Fitting a nanobody to an arginine-rich site on a YbaB/EbfC protein

This site posed two chemical problems at once. One part offered small side chains and exposed backbone, a surface that calls for close packing and well-placed hydrogen bonds. Beside it lay flexible, positively charged arginines, which can pair with acids but are costly to strip of water. The target was a YbaB/EbfC DNA-binding family protein from Actinomycetes, and the binder was a nanobody.

Target sequence: MQTLLDRYEQATQRLPIAVTSPGGWVTVRRSETGEVSVTLRRHTLARITERELAAELRHALNDAYRTYRDECRKLRRAIFGPDYDEIHTRSGEWAPDISR

Starting nanobody: QVQLVESGGGLVRPGGSLRLSCAASGSIVIFDLMGWYRQAPGKQRELVARITSDGIPGYADSVKGRFTISRDNAKNAVYLQMNSLKPEDTAVYYCNALLDDPDDDEYWGQGTQVTVSS

This is the structural model for those sequences.
């Protein structure tokens, strides 16, 4: 368990992410060191409005968060096995007979 | 003159899969963005997915988790893997590409029909 937990922590800390907004104008990256960057496609301000850019940025940031969360869940299942979430859920919902 | 040529459309049952391909002919220039739009009868054309020249994808909310976009810069091609297809995915799918040149317009394919029906 301790060795598996160390593997999980290292894998999530090093997990790189890259997503772009639906229109391709805004790209969000997370590096292997955990540094997050946001870049714009060249000439973005000449091609879309500030309102469109704000929407693209919001989408890219939300997608980066969801992607990171979903990849961490995959890592948890891969490292601890497919039943870990079920066991953890039962412990969190304890009742008198009942870990079930 | 650059032409985008789509292929891979067809008829499939709900829950099925299709893979769309689009290749550019007549040009050796690598596009900055490539992607897919779709248009169902009586509806406005909508963005499905785009992918940057360095392979970073973006998706409309309606297709996230079901569709995967990829590209092959050596073949000047873009692909759309469509899984878990639903009747609401029925549309003509259009390939789209942009150069990084501020003077250039968008390039469009002629479209390929995708029909998802019981």

Binding was never measured, and every structure and outcome here came from a prediction model. Residues were numbered sequentially along each chain, not by an antibody scheme. Each mutant was made from the best nanobody so far, the parent, and compared with it.

At the start, the binder's CDR2 loop lay along the target's strand from Ala18 to Thr20 and the loop after it. Acids from all three CDRs paired with the target's Arg29, Arg41 and Arg42.

The first mutant changed aspartate 54 to glutamate in CDR2, with aspartate 101 to glutamine and aspartate 104 to isoleucine in CDR3, and was predicted to stabilize the complex greatly. The longer Glu54 traded a salt bridge with the target's Arg29 for one with Arg41. Both CDR3 aspartates had only grazed the target's Arg47, whereas their replacements hydrogen-bonded to it through their backbones. Shedding poorly paired charges may have helped the loop settle, though no mutation was tested alone. This became the parent.

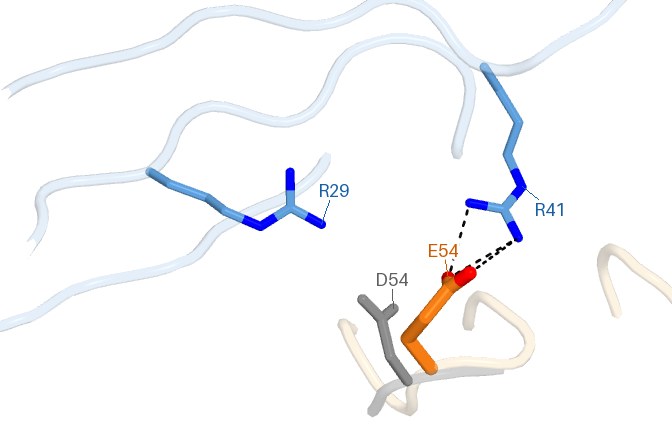
Aspartate 54 to glutamate with the target's Arg29 and Arg41, showing the old side chain in gray, the new one in orange and target residues in blue. Only one of the repeated predictions is pictured each time, with dashes for its possible hydrogen bonds; some don't hold up in repeat predictions, and the text doesn't count them.

Proline 102 to alanine, in CDR3, was computed to be strongly unfavorable. The proline had rested against the target's His43 and Ala46. Alanine made a backbone hydrogen bond to the target's Arg47 instead, but the binder's Asp32 lost its salt bridge to Arg41. The rigid ring probably helped shape the loop.

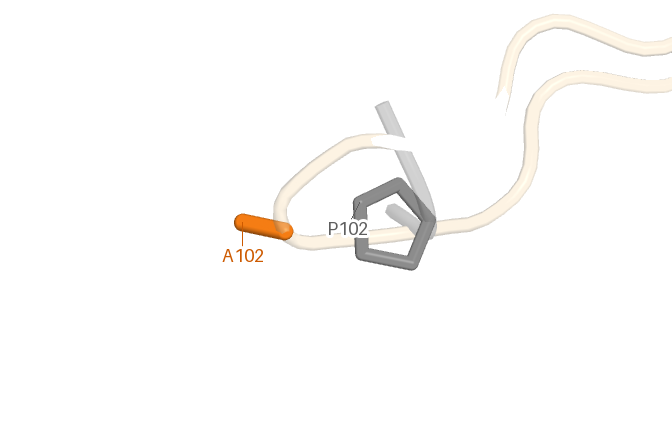
Proline 102 to alanine, with the old binder laid onto the new pose and no target residue near enough to draw.

Isoleucine 56 to valine with glycine 58 to tyrosine, both in CDR2, was computed to be favorable. Valine kept the isoleucine's packing against the target's Ala18, Val19, Thr20 and Thr27. Tyrosine covered the target's Thr20, Ser21 and Pro22, which glycine had only brushed, and the binder's Arg50 moved its hydrogen bond from the backbone of Gly23 to that of Pro22. Aromatic rings pack well on proline, a plausible contribution. Both mutations were carried forward.

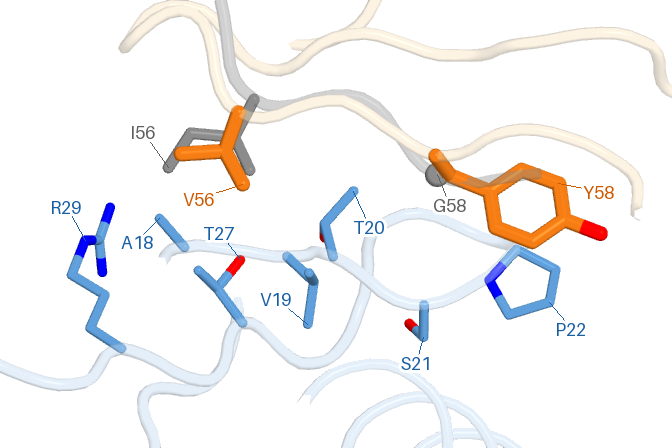
Isoleucine 56 to valine and glycine 58 to tyrosine, with the target's Ala18 through Pro22, Thr27 and Arg29.

Combining aspartate 32 to alanine, glutamate 54 to tryptophan and tyrosine 58 to histidine was predicted to destabilize the complex severely. The model could not place this mutant reliably. It lacked the CDR1 acid that had paired with the target's Arg41, had a smaller ring to offer Pro22, and added bulk where Glu54 now only skimmed Arg29.

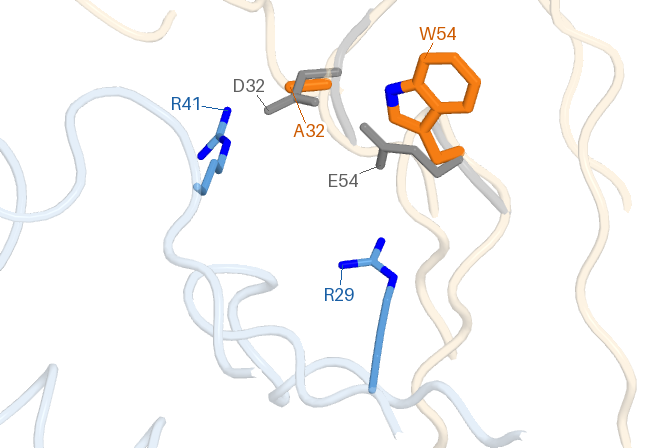
Glutamate 54 to tryptophan and aspartate 32 to alanine, laid onto the parent's pose near the target's Arg29 and Arg41.

Leucine 33 to proline, arginine 50 to valine and valine 56 to threonine were together computed to be highly unfavorable, with no dependable binding mode. In the parent, CDR1's Leu33 had packed against the target's Gly24 and Arg41. Proline may have distorted that loop, while valine could not reproduce Arg50's hydrogen bond and threonine added polarity to a packing position.

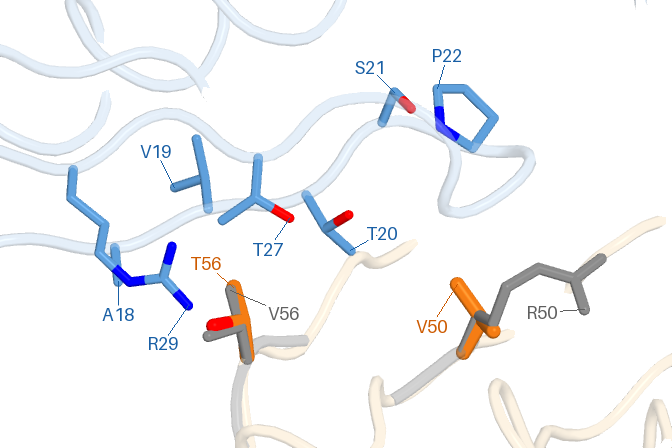
Valine 56 to threonine and arginine 50 to valine, laid onto the parent's pose by the target's Ala18 through Pro22, Thr27 and Arg29.

A large destabilization was predicted for glutamate 54 to proline with proline 57 to glutamate. The pose became uncertain. Pro57 had made a backbone-to-backbone hydrogen bond with the target's Thr20, and relocating a proline within CDR2 may have reshaped the loop presenting it.

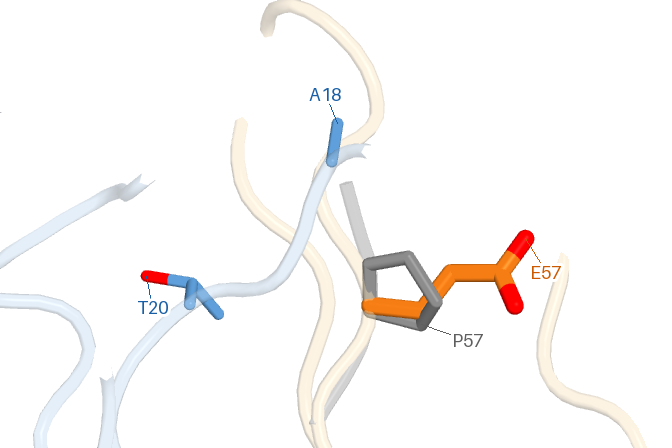
Proline 57 to glutamate, laid onto the parent's pose beside the target's Ala18 and Thr20.

Leucine 33 to isoleucine, leucine 98 to glutamine and proline 102 to leucine came out as unfavorable in the computation. Ile33 still packed against the target's Arg41 but lost Gly24, perhaps because it branches closer to the backbone. In CDR3, Gln98 gained a hydrogen bond to that arginine as Leu99 lost one, and Leu102 made only glancing contacts.

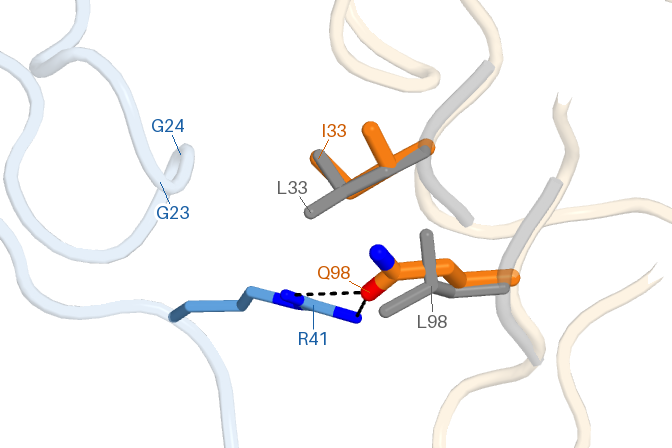
Leucine 33 to isoleucine and leucine 98 to glutamine, with the target's Gly23, Gly24 and Arg41.

Proline 57 to tyrosine, tyrosine 58 to isoleucine and aspartate 100 to glutamate were predicted to destabilize the complex markedly. No trustworthy pose emerged. Two CDR2 residues lying against the target's Thr20 had changed, along with the length of the CDR3 acid paired with Arg42, so the cause was unresolved.

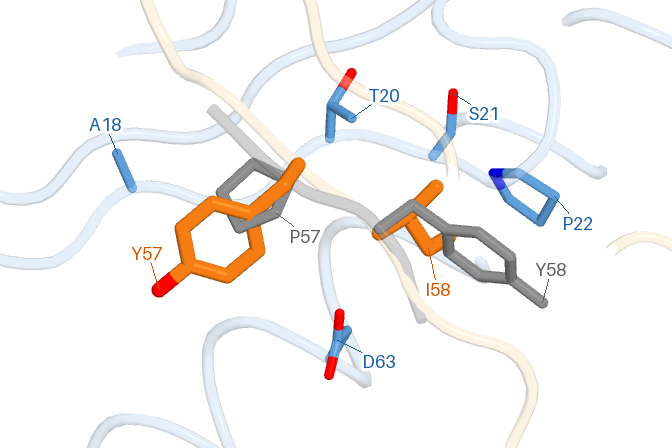
Tyrosine 58 to isoleucine and proline 57 to tyrosine, laid onto the parent's pose near the target's Ala18, Thr20, Ser21, Pro22 and Asp63.

For leucine 33 to histidine with leucine 98 to proline, the computed effect was very unfavorable, and the binder's placement was unclear. Leu33's nonpolar contact with the target's Gly24 and Arg41 was at stake. Leu98 had hardly met the target, but proline there could have bent the base of CDR3.

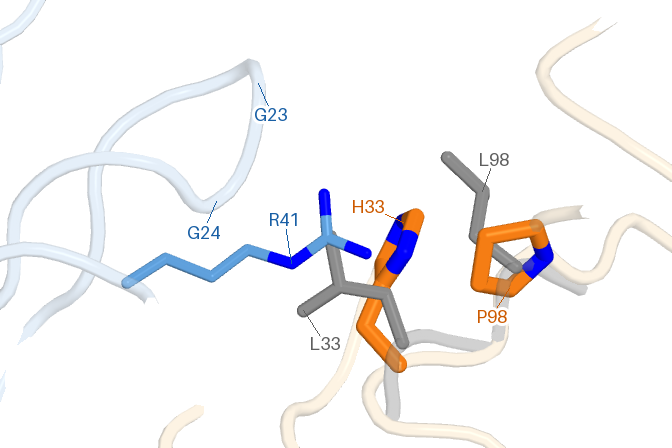
Leucine 33 to histidine and leucine 98 to proline, laid onto the parent's pose by the target's Gly23, Gly24 and Arg41.

Aspartate 32 to tyrosine alone was predicted to destabilize the complex greatly. The tyrosine packed against the target's Arg41 and hydrogen-bonded to the Gly24 backbone, but the original salt bridge vanished, as did the binder's Leu33 contact with that arginine. Although Asp100 picked up a bridge to it, position 32 seemed better served by a small acid.

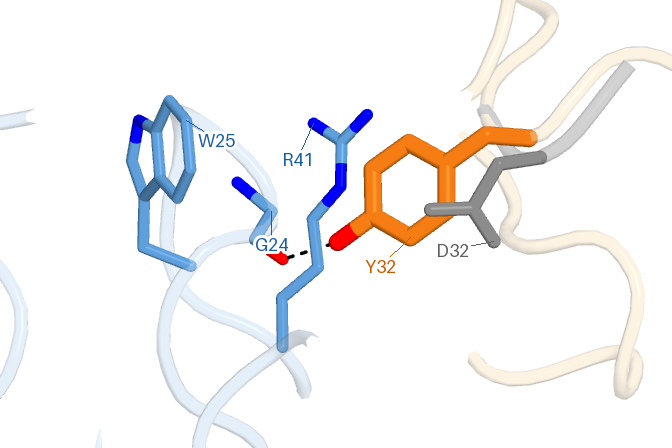
Aspartate 32 to tyrosine, with the target's Gly24, Trp25 and Arg41.

On its own, leucine 33 to histidine was computed to be strongly unfavorable. Histidine touched the same target residues, Gly24 and Arg41, while the binder's Pro57 lost its backbone bond to Thr20. A flat, polar ring may have fitted less well than leucine, though the contacts did not fully explain so large an effect.

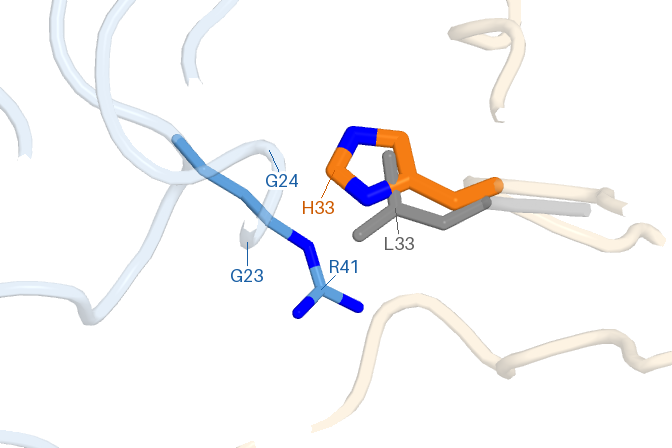
Leucine 33 to histidine, with the target's Gly23, Gly24 and Arg41.

Valine 56 to asparagine with leucine 99 to glutamate was predicted to be heavily destabilizing and left no convincing pose. Val56 had packed on the target's strands, and Leu99 had bonded to Arg41 through its backbone. Both became polar, and an extra acid near arginines evidently guaranteed nothing.

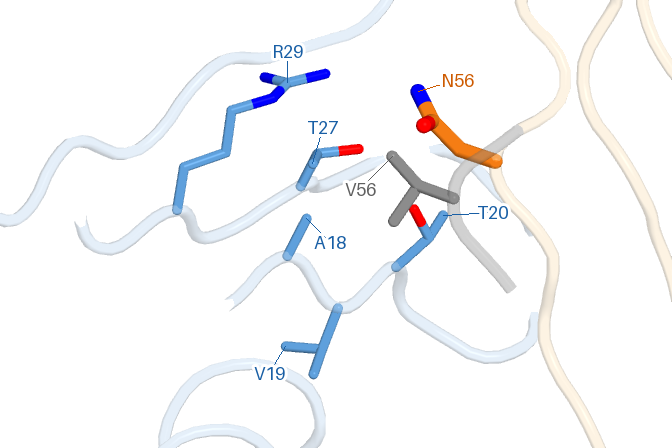
Valine 56 to asparagine, with the target's Ala18, Val19, Thr20, Thr27 and Arg29.

Aspartate 32 to glutamine with leucine 99 to glutamine was computed to be very unfavorable. The model found no reliable arrangement. Both original residues had engaged the target's Arg41, and a neutral amide could not supply Asp32's charge.

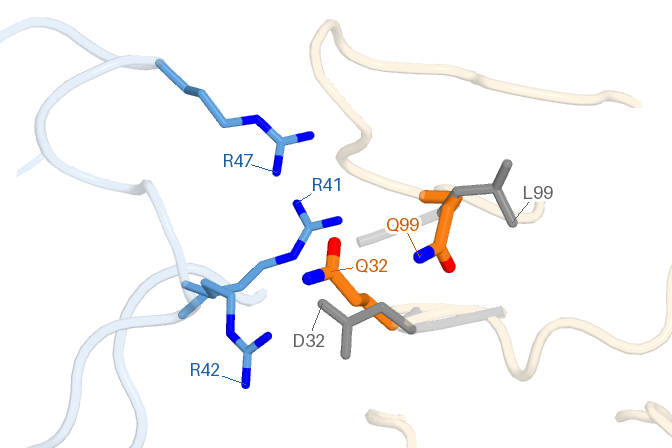
Aspartate 32 and leucine 99 each changed to glutamine, laid onto the parent's pose near the target's Arg41, Arg42 and Arg47.

Changing threonine 52 to leucine and isoleucine 104 to phenylalanine brought a large predicted destabilization, with the pose unresolved. Thr52 in CDR2 had sat against the target's Thr20, while Ile104 had lightly touched Arg47. Either larger side chain might have crowded the interface.

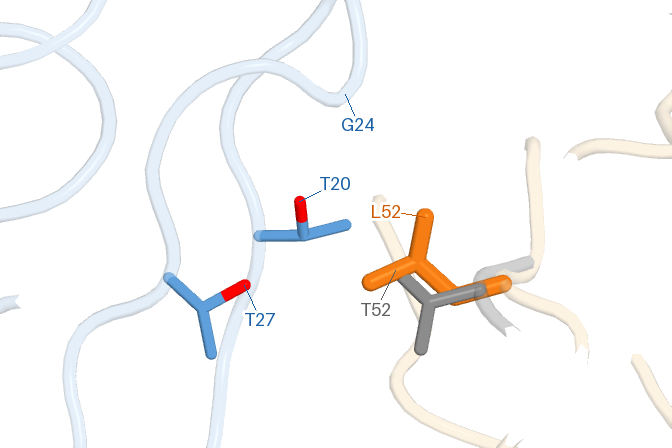
Threonine 52 to leucine, with the target's Thr20, Gly24 and Thr27.

Arginine 50 to phenylalanine, valine 56 to alanine and leucine 99 to tyrosine were computed to be sharply unfavorable, giving no credible pose. Phenylalanine could not donate a hydrogen bond to the target's Pro22 backbone, alanine offered its strands less surface, and tyrosine added bulk near Arg41.

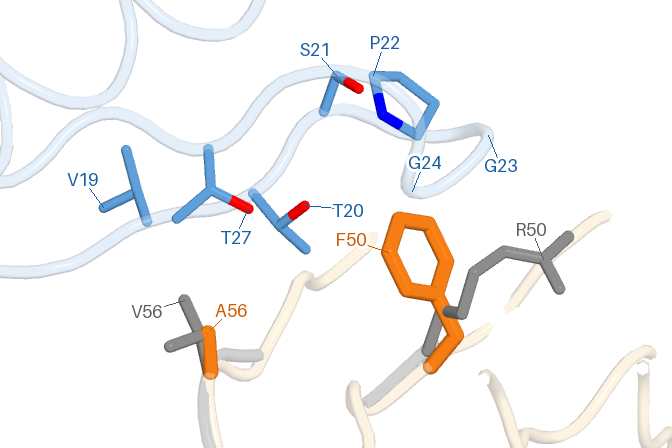
Arginine 50 to phenylalanine and valine 56 to alanine, laid onto the parent's pose by the target's Val19 through Gly24 and Thr27.

Valine 56 to asparagine with tyrosine 58 to glycine was computed to be roughly neutral, and the parent was retained. The pose shifted, both positions gave up their packing, and the binder's Pro57 lost its bond to the target's Thr20. Meanwhile the binder's Arg50 returned to the target's Gly23 and Leu33 gained contact with Trp25, which may have compensated. Asn56 was therefore tolerable in at least one setting.

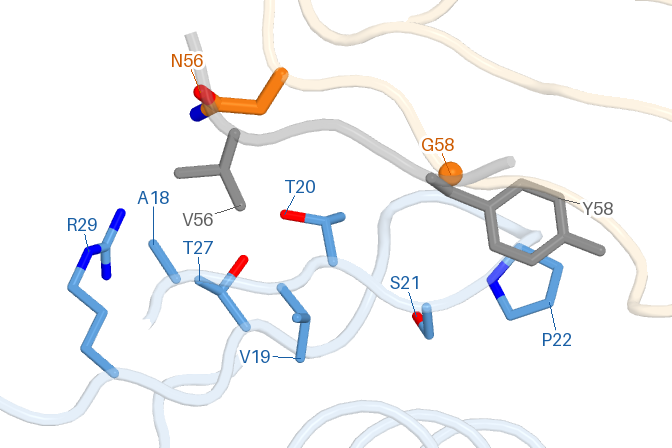
Valine 56 to asparagine and tyrosine 58 to glycine, with the target's Ala18 through Pro22, Thr27 and Arg29.

Isoleucine 28 to aspartate, in CDR1, was predicted to stabilize the complex. Neither residue made steady contact with the target. Elsewhere, the binder's Asp32 switched from the target's Arg41 to Arg42, and Asp100 paired with Arg41. The framework's Lys64 gained a hydrogen bond to the target's Thr67 and no longer sat close to the like-charged Arg66. The effect appeared indirect, perhaps through loop shape or overall charge, and the mutation was kept.

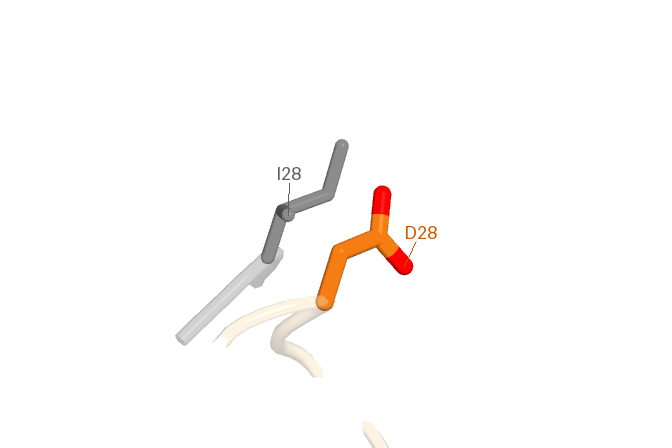
Isoleucine 28 to aspartate, with no target residue near enough to draw.

That mutant was the best overall, with a confidently modelled interface and a complex predicted to be far more stable than the starting one. It carried Asp28, Glu54, Val56, Tyr58, Gln101 and Ile104.

Final nanobody: QVQLVESGGGLVRPGGSLRLSCAASGSDVIFDLMGWYRQAPGKQRELVARITSEGVPYYADSVKGRFTISRDNAKNAVYLQMNSLKPEDTAVYYCNALLDQPDIDEYWGQGTQVTVSS

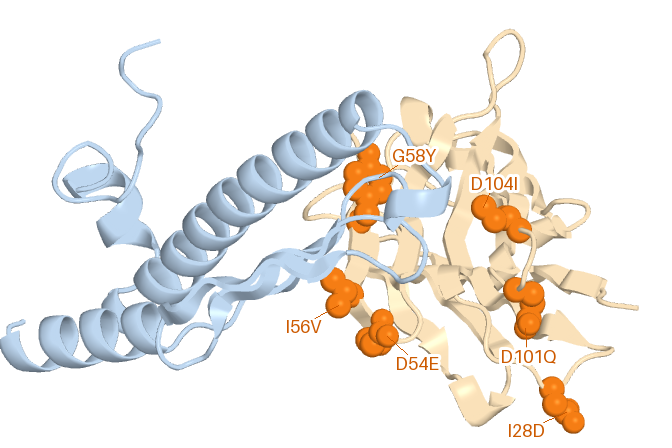
The final complex, with the target in pale blue, the binder in pale orange and the side chains that differ from the start as orange spheres.

Against the target's strands and adjoining loop, the predictions favored a close-fitting CDR2: Arg50 donating a hydrogen bond to the backbone, small Thr52 and Pro57 at Thr20, and Val56 with Tyr58 for packing, although a shifted pose did about as well without that pair. Along the target's arginines, they favored short acids at binder positions 32 and 100, leucine at 33 against Gly24 and Arg41, proline at 102, and neutral residues at 101 and 104. An acid at 28 helped without steady contact. In the framework, Leu47 packed on the target's Pro22, while Asp61 and Lys64 complemented its Arg66 and Asp63, though none of these three was varied.

The clearest things to avoid, each isolated in a single mutant, were tyrosine at 32, histidine at 33 and alanine at 102. The predictions also disfavored new prolines, bulk at 52 or 54, and replacing Arg50 or Leu99, but those warnings came only from combined mutations.